Nanobody mutations at the surface of CutA

The surface covered by this nanobody spanned two helices, the neighbouring loops and a stretch of beta sheet on CutA, a divalent-cation tolerance protein. All the structures and binding effects described here were predicted by computer, and none was measured in a laboratory.

The target sequence: MYSVALITCPNSTVAETIADTLVNRKLAACVNIIPSIKSVYVWEGKVEKSDELLLMAKTQSKLVPSLTEVVKEIHPYECPEIISLNIEGGYPPYLKWIMDSTS

The starting nanobody: EVQLVESGGGLVQAGGSLRLFCAASGFTSSLAVTAWLRQAPGKRREWVAMIIRSGVTFYADSVKDRFTISRDNAKNTVSLQMNSLKPEDTAIYFCAASPNGSQPPHYHFAHWGQGTQVTVSS

The predicted pose of the binder on its target:
């Protein structure tokens, strides 16, 4: 069915490069770029905070493995955040557009 | 212990060029990411250029087409060629790096140099 892949990026240049690559290779129909997020996490016993960007890529669930491999090749992080959420439902013409754009 | 040492900074007239070098030592593994950042007086530190393990490069919009980051794995150095310099490029330039295998999955540099001053006069 359909999924949203969530990908965290360190800056707008990386985010735009990944977004363009995914759309051009038909691995995502659309990628939203959320330009400002704050990531909060523990690293080496300390709370760290990073300014990052978040990508939301709409795609077919079956393409998530291929999307993941492409992102891994160009992402600056050794272990980038790439997770997916199922799209439970939505506006049917938009869901069809996701299929058509990734086929 | 990992050490990063910048060199090549100085005073240059607008329109001129400089090449910065970052020498890395003390690594037991290769570098995943190496970047140049800069901090102008009274401003926050900003990233300038980045090169990742695969060799892919990224540039801030403000320096795109004027600056080139490159890596020499044999010499364990990363350089930044800076052309067409402007007074607004005046800053302390820092080399920063993340080794393979020991990074959080977020924007984080484990190692930093002490910085080299670049001053561009008008």
């Amino acid at each position: 069915m359909y999924s949203v892949a969530l990908i965290t990026c360190p800056n707008s240049t990386v985010a735009e490069t990944i977004a363009d690559t995914l759309v051009n290779r038909k691995l995502a129909a659309c990628v939203n770029i959320i330009p400002s997020i704050k990531s909060v996490y523990v690293w080496e016993g300390k709370v760290e905070k990073s300014d990052e960007l978040l990508l939301m890529a709409k795609t077919q669930s079956k393409l998530v493995p291929s999307l993941t491999e492409v992102v891994k090749e160009i992402h600056p992080y050794e272990c980038p955040e790439i997770i997916s959420l199922n799209i439970e439902g939505g506006y049917p013409p938009y869901l069809k557009w996701i299929m058509d754009s990734t086929s | 212990e990992v050490q990063l040492v910048e060199s090549g900074g100085g005073l240059v007239q607008a329109g001129g060029s400089l090449r910065l070098f970052c020498a890395a030592s003390g690594f037991t593994s290769s570098l995943a990411v190496t970047a140049w950042l800069r901090q102008a007086p009274g401003k926050r530190r900003e990233w300038v250029a980045m090169i990742i393990r695969s060799g892919v490069t990224f540039y801030a919009d403000s320096v795109k087409d004027r600056f080139t980051i490159s890596r020499d794995n044999a010499k364990n150095t990363v350089s930044l060629q800076m052309n067409s310099l402007k007074p607004e490029d005046t800053a302390i330039y820092f080399c920063a790096a993340s080794p393979n295998g020991s990074q959080p999955p977020h924007y984080h540099f484990a190692h930093w140099g002490q910085g080299t001053q670049v001053t561009v006069s008008s």

I numbered each chain sequentially, without an antibody numbering scheme. At the outset, the binder's CDR2 loop lay across target Thr13, Val14, Thr17, Ile74 and Pro76, and CDR1 also touched that proline. CDR3 reached target Tyr41, Trp43, Glu52 and Glu78, among others. Each design was made by mutating the current lead, initially this starting nanobody.

1. Met50Asn replaced a CDR2 methionine that rested against target Pro76. With this mutation, the complex was predicted to form far less readily. No reliable bound arrangement emerged, but a short, polar amide was probably a poor substitute for a flexible, nonpolar chain against the proline ring.

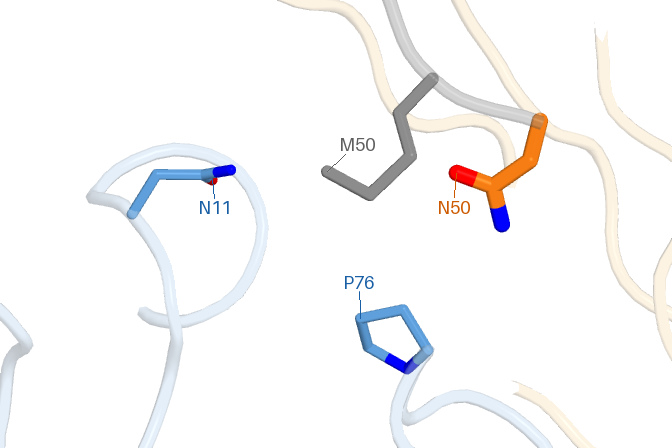
Met50Asn beside target Asn11 and Pro76, with the old side chain gray, the new one orange and target residues blue. In every panel, a dashed line is a polar contact in that particular model; the text goes by what most predictions agree on, which may be fewer bonds.

2. Phe58Lys/Gln103Tyr changed a CDR2 ring that covered target Thr13, Val14, Thr17 and Pro76, and a CDR3 glutamine that grazed target Trp43. Modelling the pair suggested much poorer binding. The binder could not be placed with confidence. I suspected the charge introduced on a largely nonpolar patch, although the two effects could not be separated.

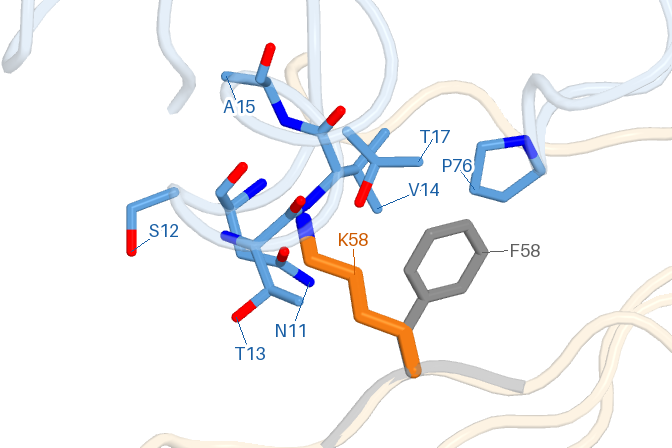
Phe58Lys, overlaid on the earlier pose, with target residues including Thr13, Val14, Thr17 and Pro76.

3. Gly101Glu added an acidic side chain in CDR3, where the glycine backbone hydrogen-bonded to target Glu78. I called it neutral for predicted binding, and the current lead stayed. The glutamate made no lasting contact with CutA, which suggested that this hydrogen bond was dispensable here.

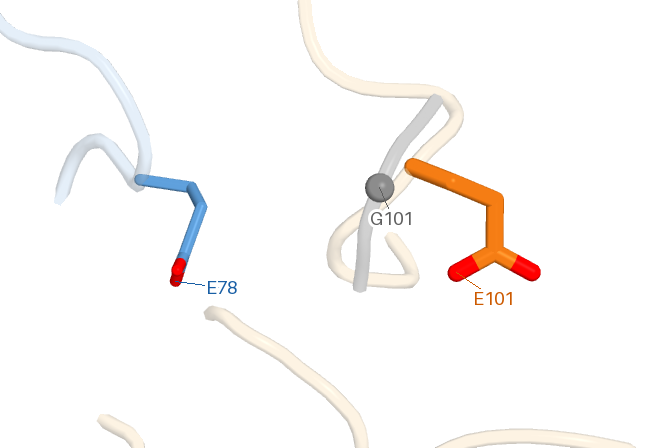
Gly101Glu shown with target Glu78.

4. Ala32Tyr enlarged a CDR1 residue that had no consistent contact with CutA. With it, the modelled binder gripped the target better, and this design became the current lead. The tyrosine lay against target Pro76, Tyr77 and Glu78 and hydrogen-bonded to the backbone of target His75. Its ring apparently filled unused space, outweighing a lost contact between binder His106 and target Ser39.

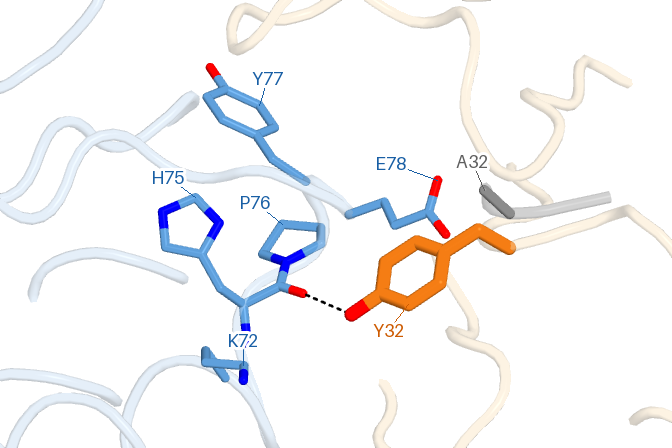
Ala32Tyr beside target Lys72 and His75 through Glu78.

5. Met50Gln/Phe58Leu altered two residues that shared target Pro76, the phenylalanine also covering target Thr13, Val14 and Thr17. Predicted affinity was greatly diminished versus the current lead. There was no trustworthy pose to inspect. Added polarity and the loss of a ring might each have weakened the nonpolar packing.

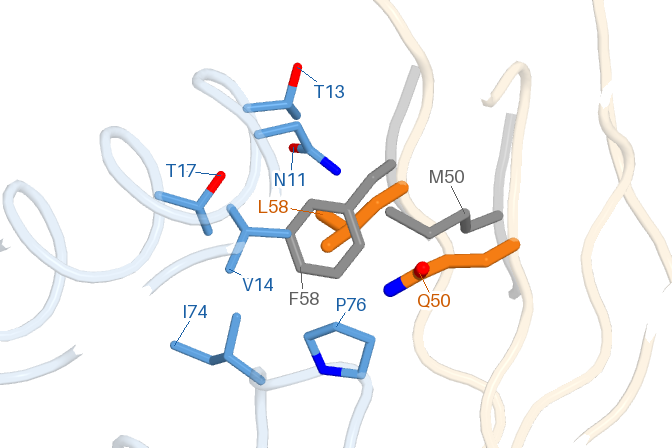
Met50Gln/Phe58Leu with target Asn11, Thr13, Val14, Thr17, Ile74 and Pro76.

6. Tyr32Asn exchanged the ring lying along target His75 through Glu78 for a small amide. The binder's computed affinity fell steeply, and its position on CutA became uncertain. Although capable of hydrogen bonding, asparagine presumably lacked the reach and broad face of tyrosine.

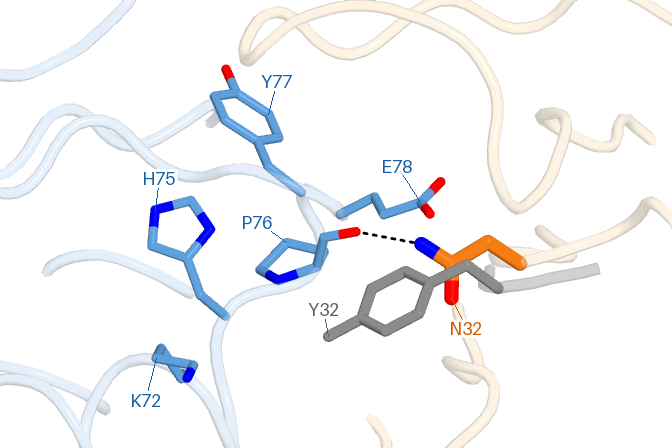
Tyr32Asn beside target Lys72 and His75 through Glu78.

7. Tyr32Thr put a short, branched alcohol in place of that same ring on target His75 through Glu78. The complex was expected to form less readily. Threonine touched only target Glu78, while binder Tyr107 gained backbone hydrogen bonds to target Ser50 and Glu52. These seemingly did not make up for the tyrosine's contacts.

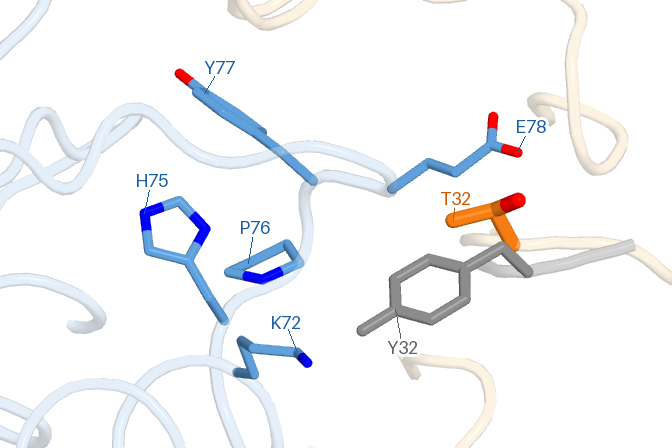
Tyr32Thr with target Lys72 and His75 through Glu78.

8. Tyr32Ser kept a hydroxyl but removed the ring that covered target Pro76, Tyr77 and Glu78. The calculation suggested poorer binding. Serine found no stable partner, though binder Pro105 picked up target Cys79. Together, the substitutions at this position implied that a polar group needed a large side chain to carry it to the target.

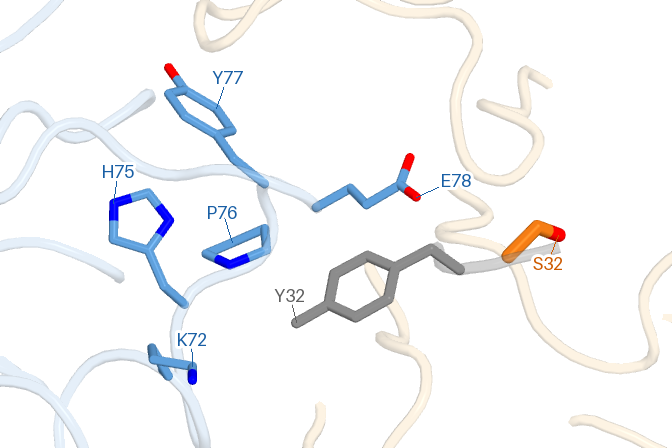
Tyr32Ser near target Lys72 and His75 through Glu78.

9. Phe58Ile substituted a branched aliphatic chain for the ring on target Thr13, Val14, Thr17 and Pro76. I judged it a heavy loser for predicted binding. The model settled on no convincing pose. Hydrophobicity alone seemed insufficient, perhaps because it took a flat ring to span both helix and proline.

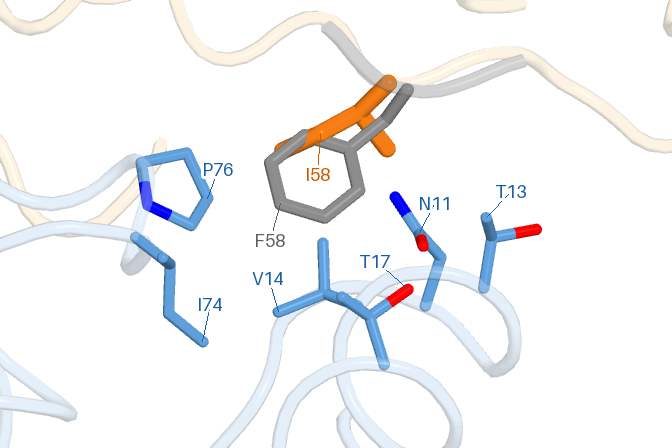
Phe58Ile with target Asn11, Thr13, Val14, Thr17, Ile74 and Pro76.

10. Asn100Glu/Gln103Phe changed two CDR3 residues, the first resting on target Glu78 and the second brushing target Trp43. With both, the binder was predicted to grip better, and the pair joined Tyr32 in the current lead. Glu100 only skimmed target Glu78, whereas Phe103 packed against target Glu78 and Cys79. The backbones of binder Ser102 and Phe103 hydrogen-bonded to that glutamate, and binder Pro104 bonded backbone to backbone with the cysteine. Binder His106 lost its packing on target Glu52, and binder Tyr107 its hydrogen bond to target Tyr77. The loop had probably found a better seat, but neither mutation could be credited alone.

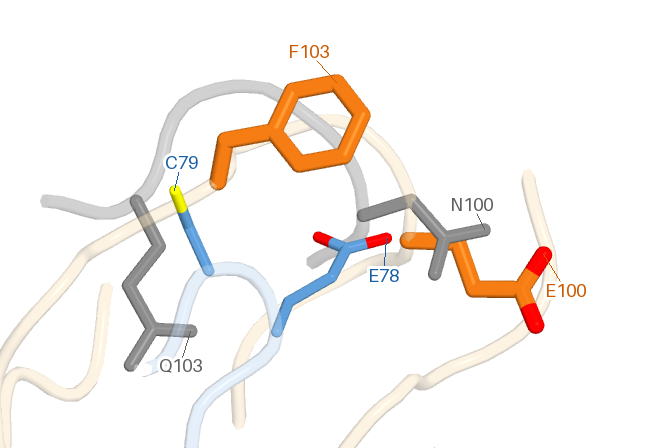
Asn100Glu/Gln103Phe beside target Glu78 and Cys79, with the earlier binder overlaid on the new pose.

11. Ile52Trp introduced a bulky indole where CDR2 met target Ile74 and Pro76. Computed affinity stood far below that of the current lead. No dependable pose resulted, so I could only infer that tryptophan was too large for the space.

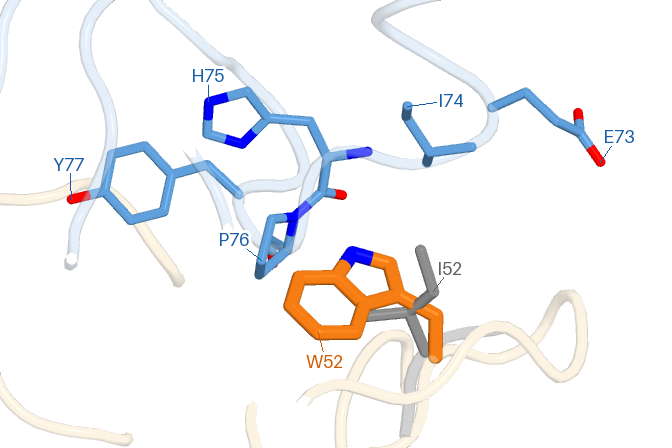
Ile52Trp, overlaid on the earlier pose, with target Glu73 through Tyr77.

12. Val33Tyr enlarged a CDR1 residue that lightly touched target Pro76. Through this change, predicted affinity dropped sharply. The new ring packed against the proline, but binder Tyr32 and Phe58 both lost contact with it, and Tyr32 lost its hydrogen bond to target His75. The extra bulk appeared to displace better-placed neighbours.

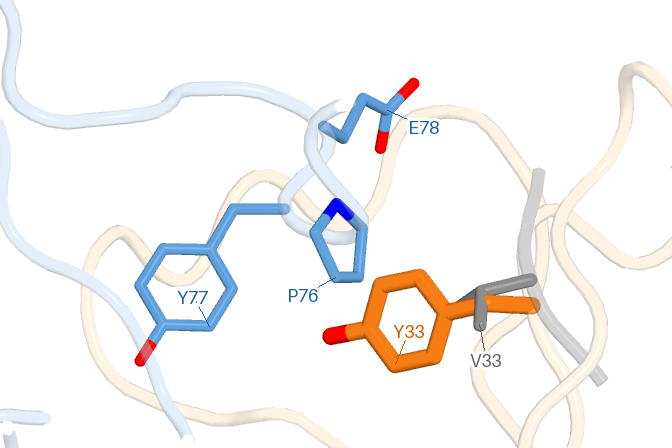
Val33Tyr beside target Pro76, Tyr77 and Glu78.

13. Gly101Ile replaced the glycine whose backbone bonded to target Glu78. The modelled complex formed much less readily. That bond survived, but binder Phe103 and Pro104 lost their backbone bonds to target Glu78 and Cys79, and binder Pro105 left target Trp43. Since glutamate had been tolerated in an earlier lead, isoleucine's branching near the backbone, or the reseated loop's tighter demands, might have been responsible.

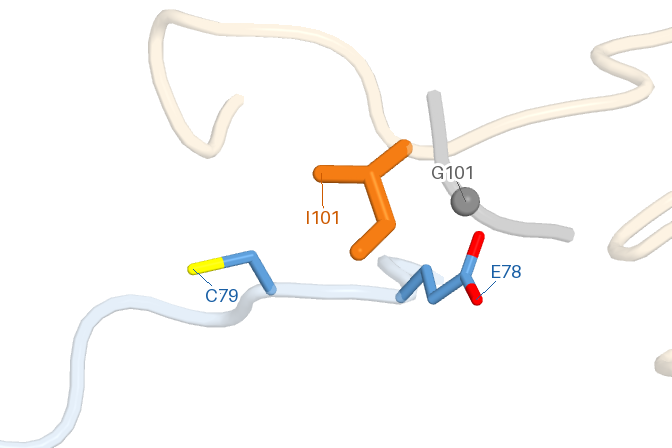
Gly101Ile with target Glu78 and Cys79.

14. Phe58Tyr added a hydroxyl to the ring covering target Thr13, Val14, Thr17 and Pro76. Modelling suggested better binding, and this design became the current lead. Tyrosine kept all that packing and hydrogen-bonded to the backbone of target Ile74. This polar anchor likely explained the gain, even as binder His108 lost contact with target Tyr41 and Glu48.

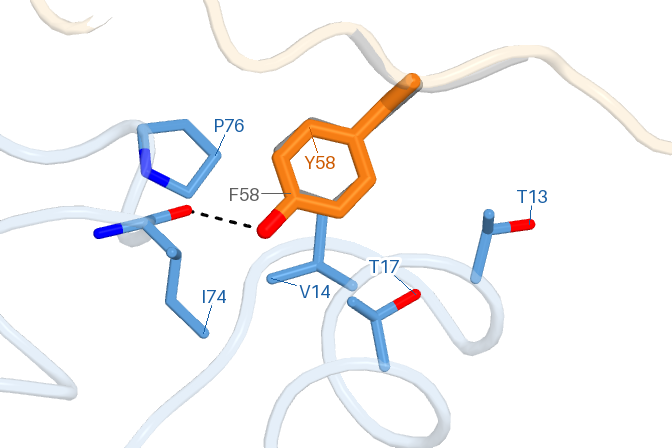
Phe58Tyr with target Thr13, Val14, Thr17, Ile74 and Pro76.

15. His106Pro removed a CDR3 imidazole that leaned on target Tyr41 and hydrogen-bonded to target Glu52. I called it a loser for predicted binding. Proline touched target Tyr77 instead, binder Ser102 and Phe103 lost their bonds to target Glu78, and binder Pro104 left target Trp43. Rigid and unable to donate a hydrogen bond, proline plausibly unsettled the loop.

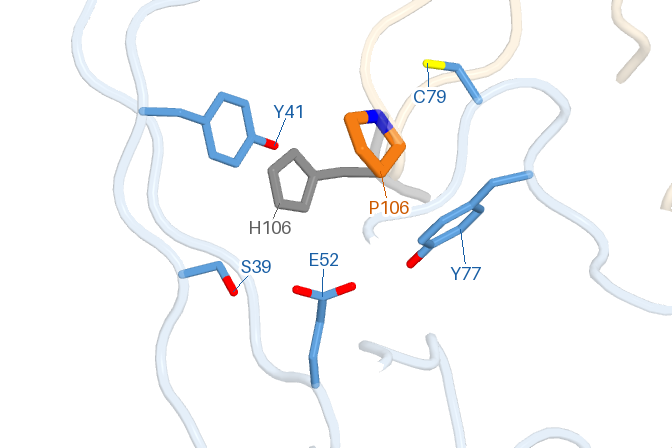
His106Pro with target Ser39, Tyr41, Glu52, Tyr77 and Cys79.

16. Pro105Glu/His106Gln changed the proline on target Trp43 and the histidine on target Tyr41 and Glu52. With these, the binder gripped worse in the model. Glu105 still met target Trp43, Gln106 shifted to target Tyr77, and binder His108 gained a hydrogen bond to target Tyr41. However, binder Phe103 and Pro104 lost their backbone bonds to CutA, suggesting a loop distortion that either mutation could have caused.

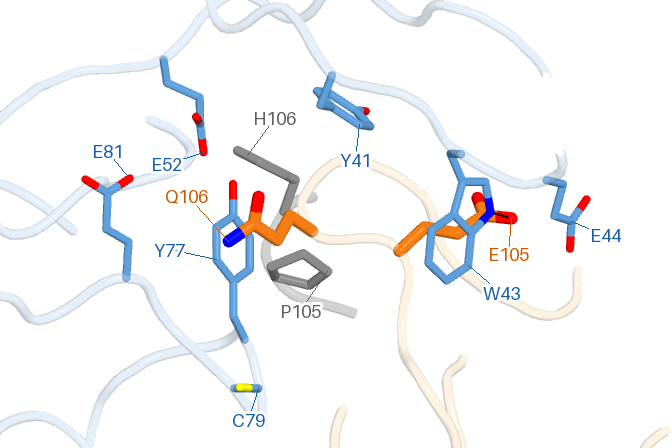
Pro105Glu/His106Gln with target residues including Tyr41, Trp43, Glu52 and Tyr77.

17. His108Leu put an aliphatic chain where a CDR3 histidine rested on target Trp43. Predicted affinity was about retained, and the current lead stayed. Leucine met target Pro10, Pro76 and Tyr77, and binder His106 gained contacts with target Ser50 and Glu81. Meanwhile, binder Pro104 let go of target Trp43 and Cys79, and binder Tyr107 of target Pro10. Gains and losses apparently cancelled.

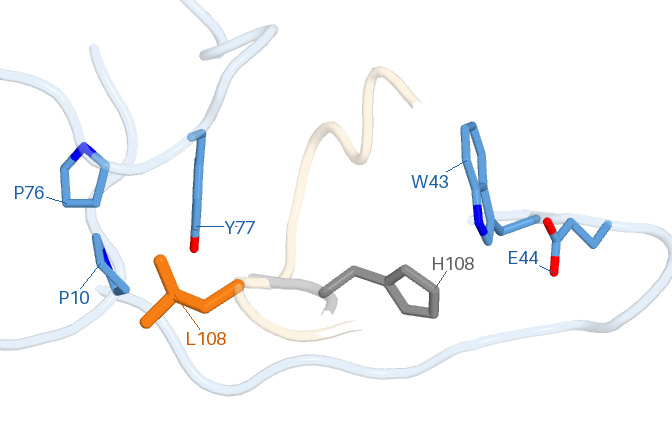
His108Leu with target Pro10, Trp43, Glu44, Pro76 and Tyr77.

18. Ile52Thr made the side chain against target Ile74 and Pro76 smaller and more polar. So modified, the binder's computed affinity fell a long way. Threonine reached the proline but no longer the isoleucine. Alongside the tryptophan result, this pointed to a need for a medium-sized hydrophobic residue.

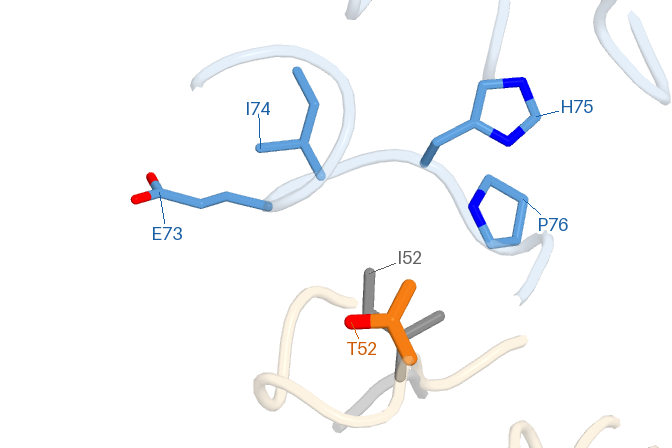
Ile52Thr beside target Glu73 through Pro76.

19. His106Arg placed a long, positive side chain where histidine met target Tyr41 and Glu52. The complex was predicted to form about as readily, leaving the current lead unchanged. Arginine packed against target Tyr41, Glu52 and Tyr77 and formed salt bridges with target Glu52 and Glu81. The cost of desolvating and ordering it might have offset those attractions.

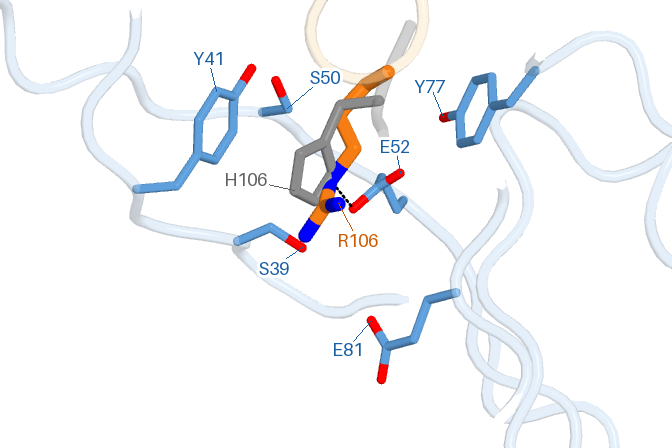
His106Arg with target Ser39, Tyr41, Ser50, Glu52, Tyr77 and Glu81.

The best overall was design 14, carrying Ala32Tyr/Phe58Tyr/Asn100Glu/Gln103Phe. It was predicted to bind far better than the starting nanobody, with moderate confidence in the modelled interface.

Its sequence: EVQLVESGGGLVQAGGSLRLFCAASGFTSSLYVTAWLRQAPGKRREWVAMIIRSGVTYYADSVKDRFTISRDNAKNTVSLQMNSLKPEDTAIYFCAASPEGSFPPHYHFAHWGQGTQVTVSS

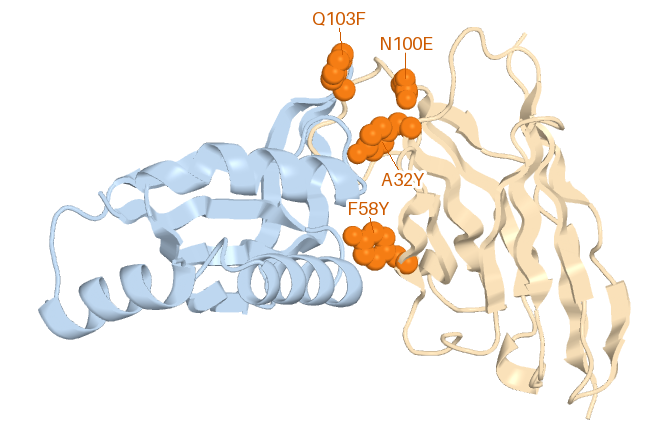
The whole final complex, with CutA pale blue, the binder pale orange and side chains that differ from the start as orange spheres.

So what did this surface want from a binder? Around target Pro76, the predictions favored fitted nonpolar packing, supported by hydrogen bonds to the target's backbone. Tyrosine supplied both at binder positions 32 and 58, the first lying along target His75 through Glu78 and the second bridging from the Thr13 helix to Ile74 and Pro76. Beside them, the preferred binder residues were methionine at 50, isoleucine at 52 and a compact valine at 33.

In CDR3, the predictions favored a backbone seated against target Glu78 and Cys79, as seen with binder Glu100 and Phe103 together. Binder position 106 suited histidine or arginine, both able to lean on target Tyr41 and engage target Glu52, while 108 accepted histidine or leucine. The changes to avoid, by these predictions, were small polar residues at binder positions 32, 50 and 52, loss of the ring at 58, bulky rings at 33 or 52, isoleucine at 101 and proline at 106.